# A nanobody at the aromatic pocket of a peptidylprolyl isomerase

A tryptophan, carried on a helix and surrounded by other aromatic and aliphatic side chains, marked the binding site on this eukaryotic peptidylprolyl isomerase. Beside this pocket ran a glycine-rich loop whose backbone was open to hydrogen bonding. The binder was a nanobody, a single antibody domain with three variable loops, CDR1 to CDR3, on a conserved framework.

Target sequence: MSAFVPVPGCATRFRVLNQAPPSAPVVERGDVVVVHAKGVVKETQKTFWSTKDPGQKPFEYTAGVGGVITGWDRGCLGARVGETRELDIPASEGYGAGGFPAWGIPPNGALVFEIEVLSVRGK

Starting nanobody sequence: EVQLVESGGGLVQPGGSLTLSCAASGSISNIIEMAWYRQAPGKKRELVAGITRGGSAAYMDSVKGRFTISRDNAKNSVYLQMNSLRAEDTAVYYCTAREPLWGGPSLYAYWGQGTLVTVSS

The predicted pose of the binder on its target:
């Protein structure tokens, strides 16, 4: 089990749960990325979102362009297709002091995301 | 609804400095992040720097060490200090403000009208 390391320039930390082949494509800025993911409120350990729940599907986003919360957007750069990583996202790089109560994320809620990189479109 | 007003653009010589400002107004209580994007003629719009409400900042590689983003939460404003400006920094600079969306870590973006920065001898 890998130790947590900081995401460069961020308070968010990550660790690799499953390594990808060294030849696999790398997530870079501007890439359209497809993942399976599960989000957990760190303080309560309650899952607030999972792409593997019934009726859900893999999540698609454009990496490194600010379209997702900061800890995720910065924390997934450099991951390879086939890798699973865990992000430990402090509130300052997640939903902040307000949280996201509709999702059960409290004020100053820290987040843990487990993210499996499924593909990068066109790579 | 959120309104964003940018200011501070202009003409500057290479090596010079500018400060861009962006003031947010309207229904801003859900805004968790503000950022600057830029678009040069014939190029795709690109993220330059972003800052969360808690003060965590991130920069594109080409501006690290030259640009600093900061925010004043009391004024609902964000600033981009641009130093050591280069010709490739010439672009229209856009302010954004983002709020959470349901169904993932995605954020909805409000956009300003843009302010032109020209770096020329």
């Amino acid at each position: 089990m890998s130790a947590f390391v900081p995401v460069p320039g961020c308070a968010t930390r990550f660790r690799v749960l499953n390594q990808a082949p060294p030849s696999a494509p790398v997530v870079e800025r501007g890439d359209v990325v497809v993942v399976h993911a599960k989000g957990v409120v760190k303080e309560t350990q309650k899952t607030f979102w999972s792409t593997k729940d019934p009726g859900q599907k893999p999540f698609e986003y454009t990496a490194g362009v600010g379209g997702v919360i900061t800890g995720w957007d910065r924390g997934c750069l450099g991951a390879r297709v086939g890798e699973t990583r865990e992000l430990d996202i402090p509130a300052s790089e997640g939903y902040g002091a307000g949280g996201f109560p509709a999702w059960g994320i409290p004020p100053n809620g820290a987040l843990v995301f487990e993210i499996e990189v499924l593909s990068v479109r066109g790579k | 609804e959120v309104q964003l007003v940018e200011s501070g653009g202009g003409l500057v010589q290479p090596g010079g400095s500018l400060t861009l400002s962006c003031a947010a107004s309207g229904s801003i209580s859900n805004i968790i992040e503000m950022a600057w994007y830029r678009q040069a003629p014939g190029k795709k719009r690109e993220l330059v720097a972003g800052i969360t409400r808690g003060g965590s900042a991130a920069y594109m590689d080409s501006v690290k060490g030259r640009f600093t983003i900061s925010r004043d939460n009391a004024k609902n404003s964000v600033y981009l200090q641009m130093n050591s400006l280069r010709a490739e920094d010439t672009a229209v600079y856009y302010c954004t403000a983002r709020e959470p969306l349901w169904g993932g870590p995605s954020l909805y973006a409000y956009w300003g009208q843009g302010t032109l920065v020209t770096v020329s001898s």

All structures and effects on binding described here came from computation, not from experiment. Residues were numbered sequentially along each chain rather than by an antibody scheme.

In the starting model, the nanobody's CDR3 placed P105 against that tryptophan, target W72, and ran alongside the target loop from V65 to I69. CDR1 and CDR2 met the rim at target T70, S92, E93 and Y95, while the framework reached target V65. Each mutant carried one substitution and was compared with the reference, meaning the best design up to that point.

## CDR2 at the edge of the site

The CDR2 substitution A58D was predicted to impair binding. The alanine had only grazed target R74, and the mutant could not be placed reliably on the target. An aspartate near an arginine might have been expected to form a salt bridge, so the contacts left this result unexplained.

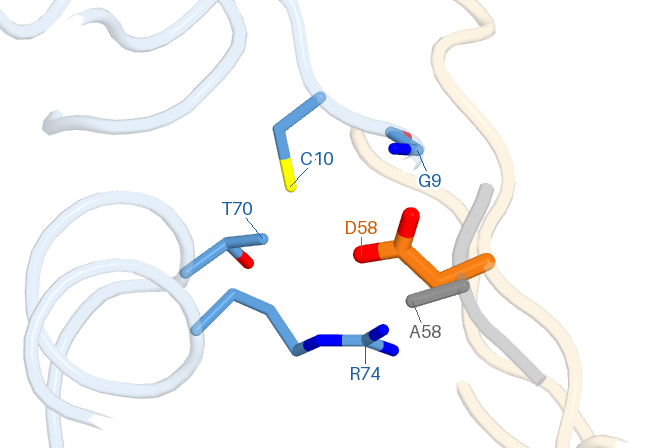
A58D near target T70 and R74, with the old side chain in gray, the new one in orange and target residues in blue. The close-ups each come from a single predicted structure, whose polar contacts are dashed; a bond that most other predictions lack is treated as absent in the text.

## CDR3 in and around the pocket

G104R brought a large predicted loss. The nanobody's glycine had lain in light contact with target W49, Y95 and W103, and no dependable complex emerged with arginine. Glycine takes up little room and allows backbone angles that other residues resist, so either space or loop shape may have been the obstacle.

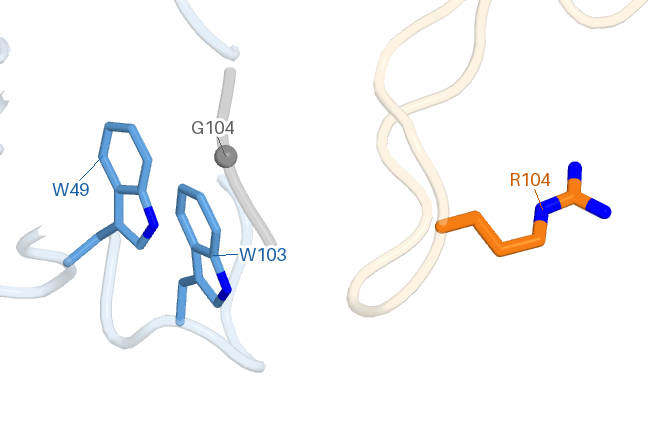
G104R laid onto the reference pose, with target W49 and W103.

One position earlier, G103F gave a predicted loss. This glycine had brushed target W49 and W103. A phenylalanine could in principle stack against those rings, but the mutant's position on the target was too uncertain to show any such contact.

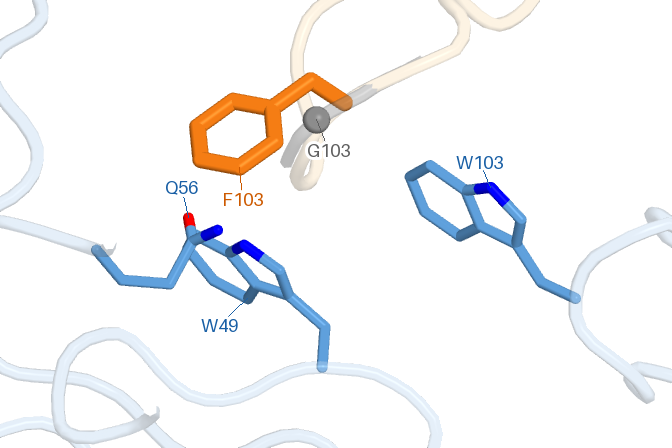
G103F beside target W49, Q56 and W103.

G103W, with a larger ring, was also predicted to impair binding. The glycine's faint contact with the same target tryptophans gave way to an unresolved binding mode. Together, the two mutants suggested that this part of CDR3 accommodated bulky rings poorly, even with aromatic neighbors on the target.

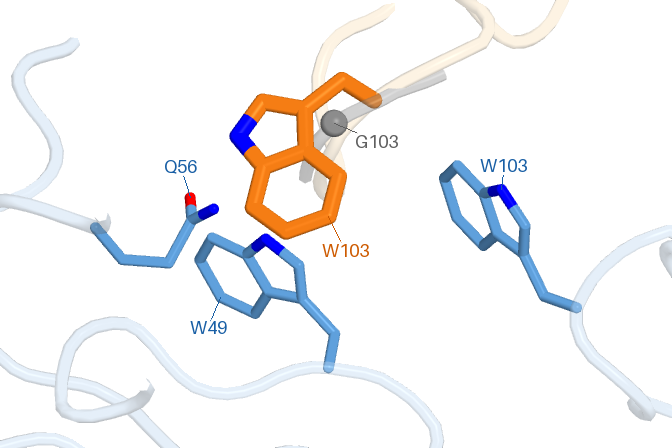
The nanobody substitution G103W beside the target's W49, Q56 and W103.

For L107Y, the predicted loss was large. The leucine had rested against target V68 and I69 while its backbone formed a hydrogen bond with that of target G67. The tyrosine mutant had no trustworthy placement. Its longer, flat ring probably fitted this aliphatic patch less well than branched leucine, and may have disturbed the backbone pairing too.

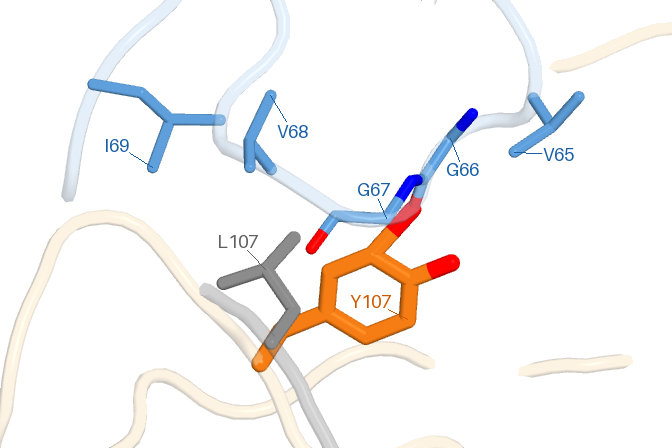
L107Y along the target loop from V65 to I69.

G104M was predicted to impair binding severely. Where glycine had skimmed target W49, Y95 and W103, methionine left the complex poorly defined. Because methionine is neutral and flexible, charge alone seemed unlikely to explain the earlier arginine result. Having a sizeable side chain at all was the more plausible problem.

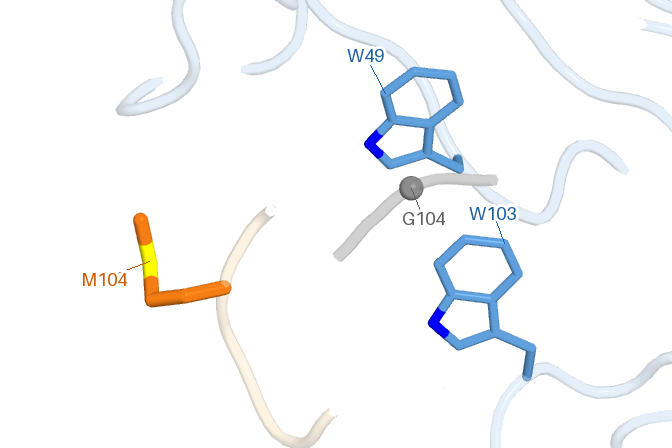
G104M superimposed on the reference pose, with target W49 and W103.

P105R produced a large predicted loss. The proline had nestled among target W49, F59, V68 and W72, with a main-chain hydrogen bond to the backbone of target I69. No convincing arrangement was found for arginine. A compact nonpolar ring suited this pocket, whereas a long charged side chain would presumably have had to shed water with little compensation.

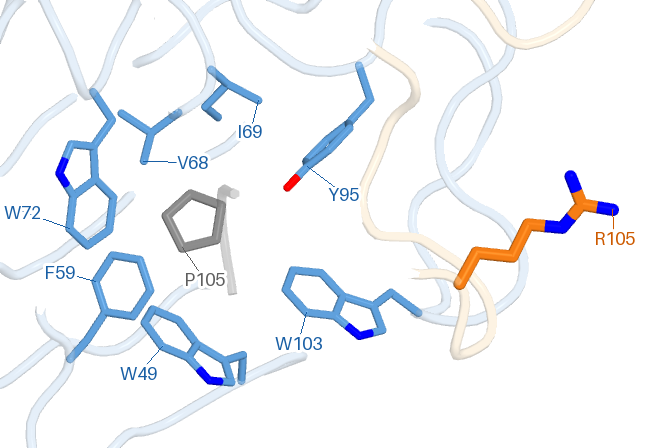
P105R laid onto the reference pose among target W49, F59, V68, I69 and W72.

At the base of CDR3, R98I led to a predicted loss. The arginine had lain against target G66 and formed a hydrogen bond to its backbone, while the mutant's contacts could not be assigned with confidence. Isoleucine is shorter and has no side-chain donor, so it probably could not replace that interaction.

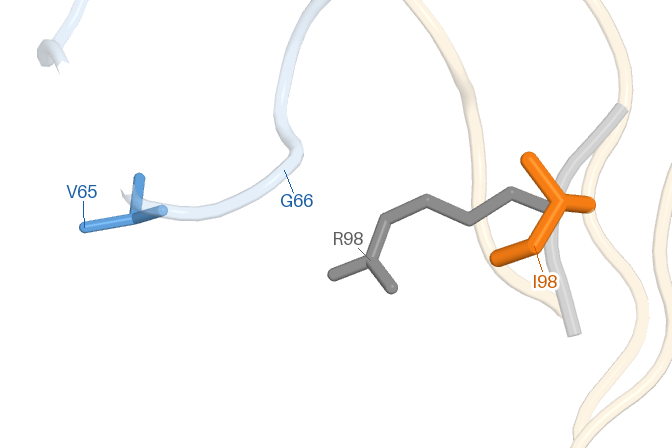
R98I next to target V65 and G66.

S106G was predicted to impair binding. The serine had made only glancing contact with target F59, G67 and V68, and the glycine mutant had no well-defined position. Those contacts explained little, although extra flexibility between the nanobody's P105 and L107 was a possible cause. The starting design remained the reference.

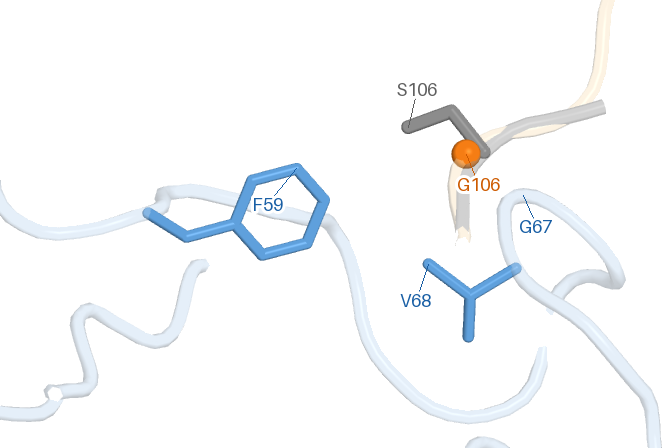
S106G near target F59, G67 and V68.

## CDR1 against the glycine-rich loop

E33R was predicted to improve binding. The glutamate had formed a hydrogen bond with target T70. Arginine kept a bond to that residue, and also leaned on target G66 and bonded to its backbone. The likely advantage was reach combined with donor chemistry: a threonine hydroxyl can partner either side chain, but a backbone carbonyl needs a donor. This mutant became the reference, and E33R was carried forward.

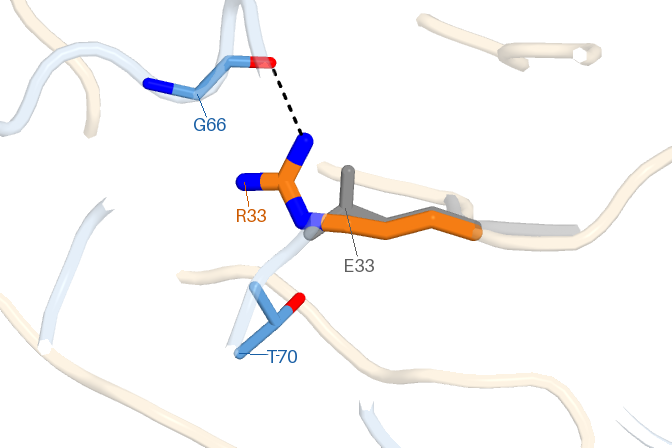
E33R with target G66 and T70.

## The pocket and its rim

P105E caused a large predicted loss. In the reference, the proline sat against target W49, F59, V68, I69 and W72 and retained its backbone bond to I69. The glutamate mutant could not be positioned credibly. With both charges now disfavored, the simplest inference was that the pocket preferred a nonpolar occupant, although proline's restraint on the loop may also have mattered.

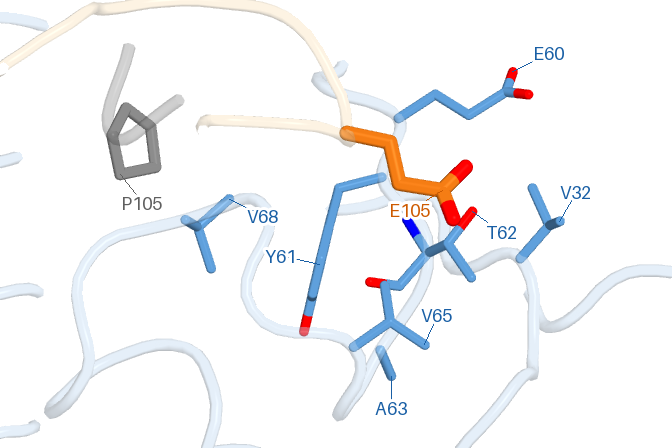
P105E overlaid on the reference pose, with target residues including E60, Y61, V65 and V68.

A58Y yielded a large predicted gain. Whereas alanine had scarcely reached target R74, tyrosine settled against target T70. Elsewhere, the backbone of nanobody G103 gained a hydrogen bond to target W49. The broad, uncharged ring may have covered rim surface that neither alanine nor aspartate could, and the distant bond suggested a small adjustment in how the nanobody sat. The design with both E33R and A58Y became the reference.

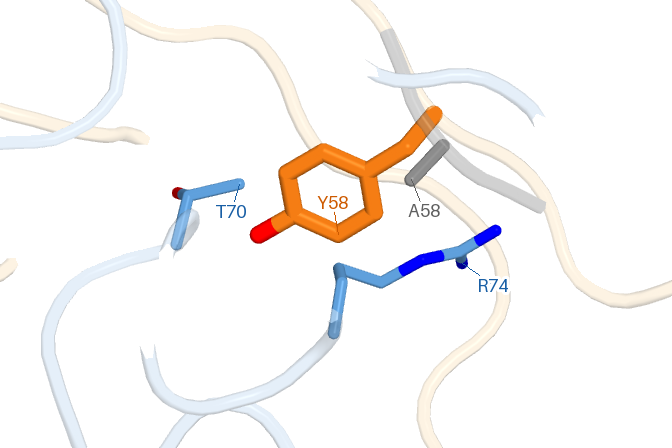
A58Y with target T70 and R74.

## The base and tip of CDR3

R98M was predicted to impair binding. Arginine had provided both close contact with target G66 and a hydrogen bond to its backbone, but methionine kept only a marginal touch. Read alongside R98I, this suggested that a nonpolar side chain, whether branched or long and flexible, was a poor replacement for a donor facing the target's backbone.

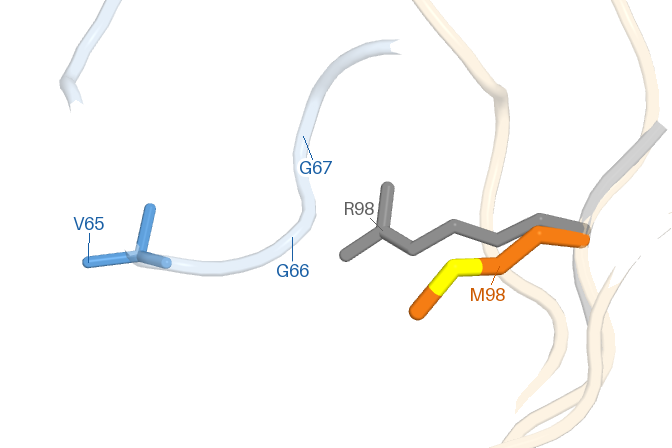
R98M beside target V65, G66 and G67.

With G104Y came a large predicted loss. Glycine had still been in slight contact with target W49, Y95 and W103, and the tyrosine mutant gave no reliable model of the complex. Charged, aliphatic and aromatic replacements had all fared similarly, which pointed to a need for glycine's small size or backbone freedom.

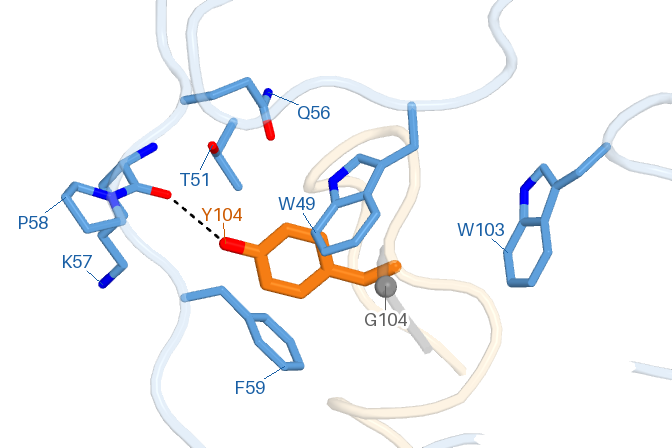
G104Y with target residues including W49, F59 and W103.

## CDR1 along the rim

R33Y resulted in a predicted loss. In the reference, the arginine lay against target G66 and formed hydrogen bonds to target T70 and to the backbones of target G66 and V68. Tyrosine merely grazed G66 and T70, and a gained contact between nanobody T52 and target T70 did not make up the difference. Like glutamate, tyrosine seemed unable to match arginine's ability to donate hydrogen bonds across this loop.

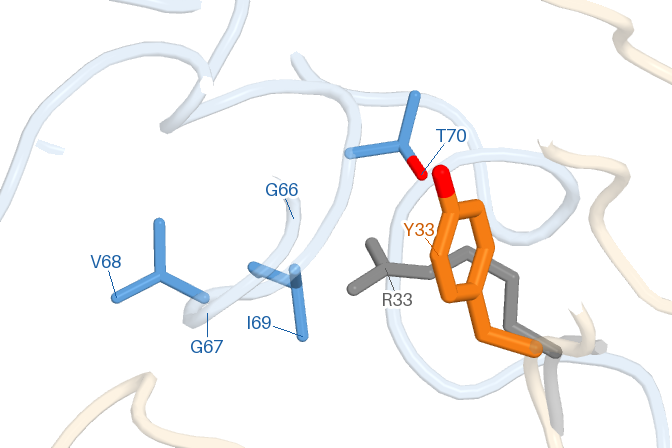
R33Y along target G66 to T70.

I32N was predicted to impair binding greatly. The isoleucine had pressed against target Y95, and with asparagine the nanobody's placement became uncertain. The two side chains are broadly similar in size, so the likely cost was exchanging a hydrocarbon surface for a polar amide beside the aromatic ring.

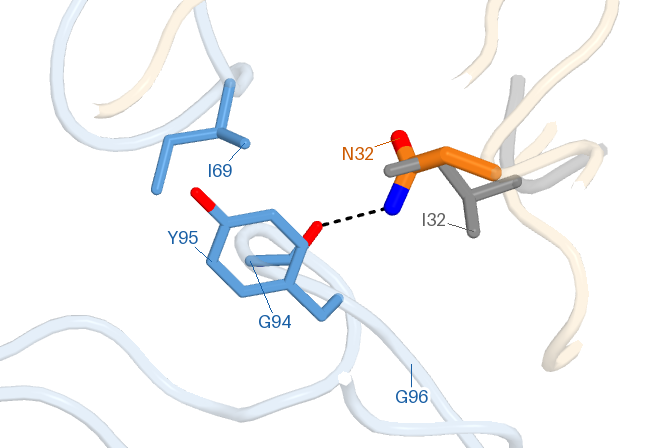
I32N near target I69, G94, Y95 and G96.

## The whole interface

The best design overall carried E33R and A58Y. It showed a large predicted gain over the starting nanobody, and its interface was modelled with moderate confidence.

Final nanobody sequence: EVQLVESGGGLVQPGGSLTLSCAASGSISNIIRMAWYRQAPGKKRELVAGITRGGSAYYMDSVKGRFTISRDNAKNSVYLQMNSLRAEDTAVYYCTAREPLWGGPSLYAYWGQGTLVTVSS

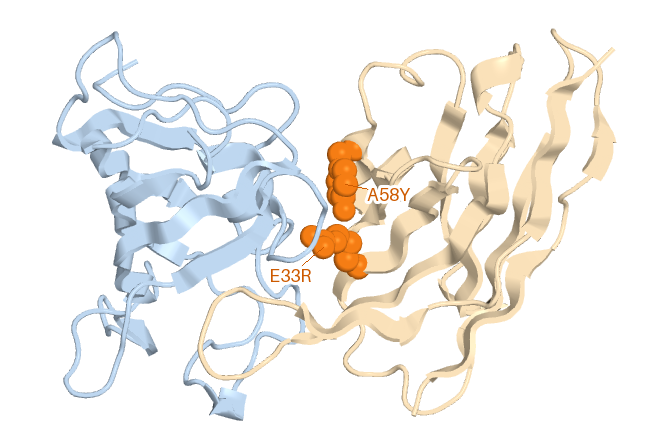
The whole final complex, with the target in pale blue, the nanobody in pale orange and the side chains introduced by E33R and A58Y as orange spheres.

At the aromatic pocket, the predictions favored a compact, nonpolar proline at nanobody position 105, preceded by glycines at 103 and 104 and followed by serine at 106 and leucine at 107. This stretch combined hydrophobic contact with backbone hydrogen bonds to target W49, G67 and I69. Along the target's glycine-rich loop, they favored long hydrogen-bond donors, with arginines at nanobody positions 33 and 98 both reaching the backbone of target G66.

On the rim, they favored a hydrophobic side chain at nanobody position 32 against target Y95, and a tyrosine at 58 against target T70. Nanobody P100 and W102 covered the patch around target F100, and nanobody Y37 and T52 bonded to the backbones of target V65 and S92, respectively, but these positions were never varied and their preferences remained untested.

The choices to avoid in the nanobody, according to the predictions, were a charge at 105, bulky side chains at 103 or 104, glycine at 106, tyrosine at 107 or 33, acidic residues at 33 or 58, a nonpolar residue at 98 and a polar amide at 32.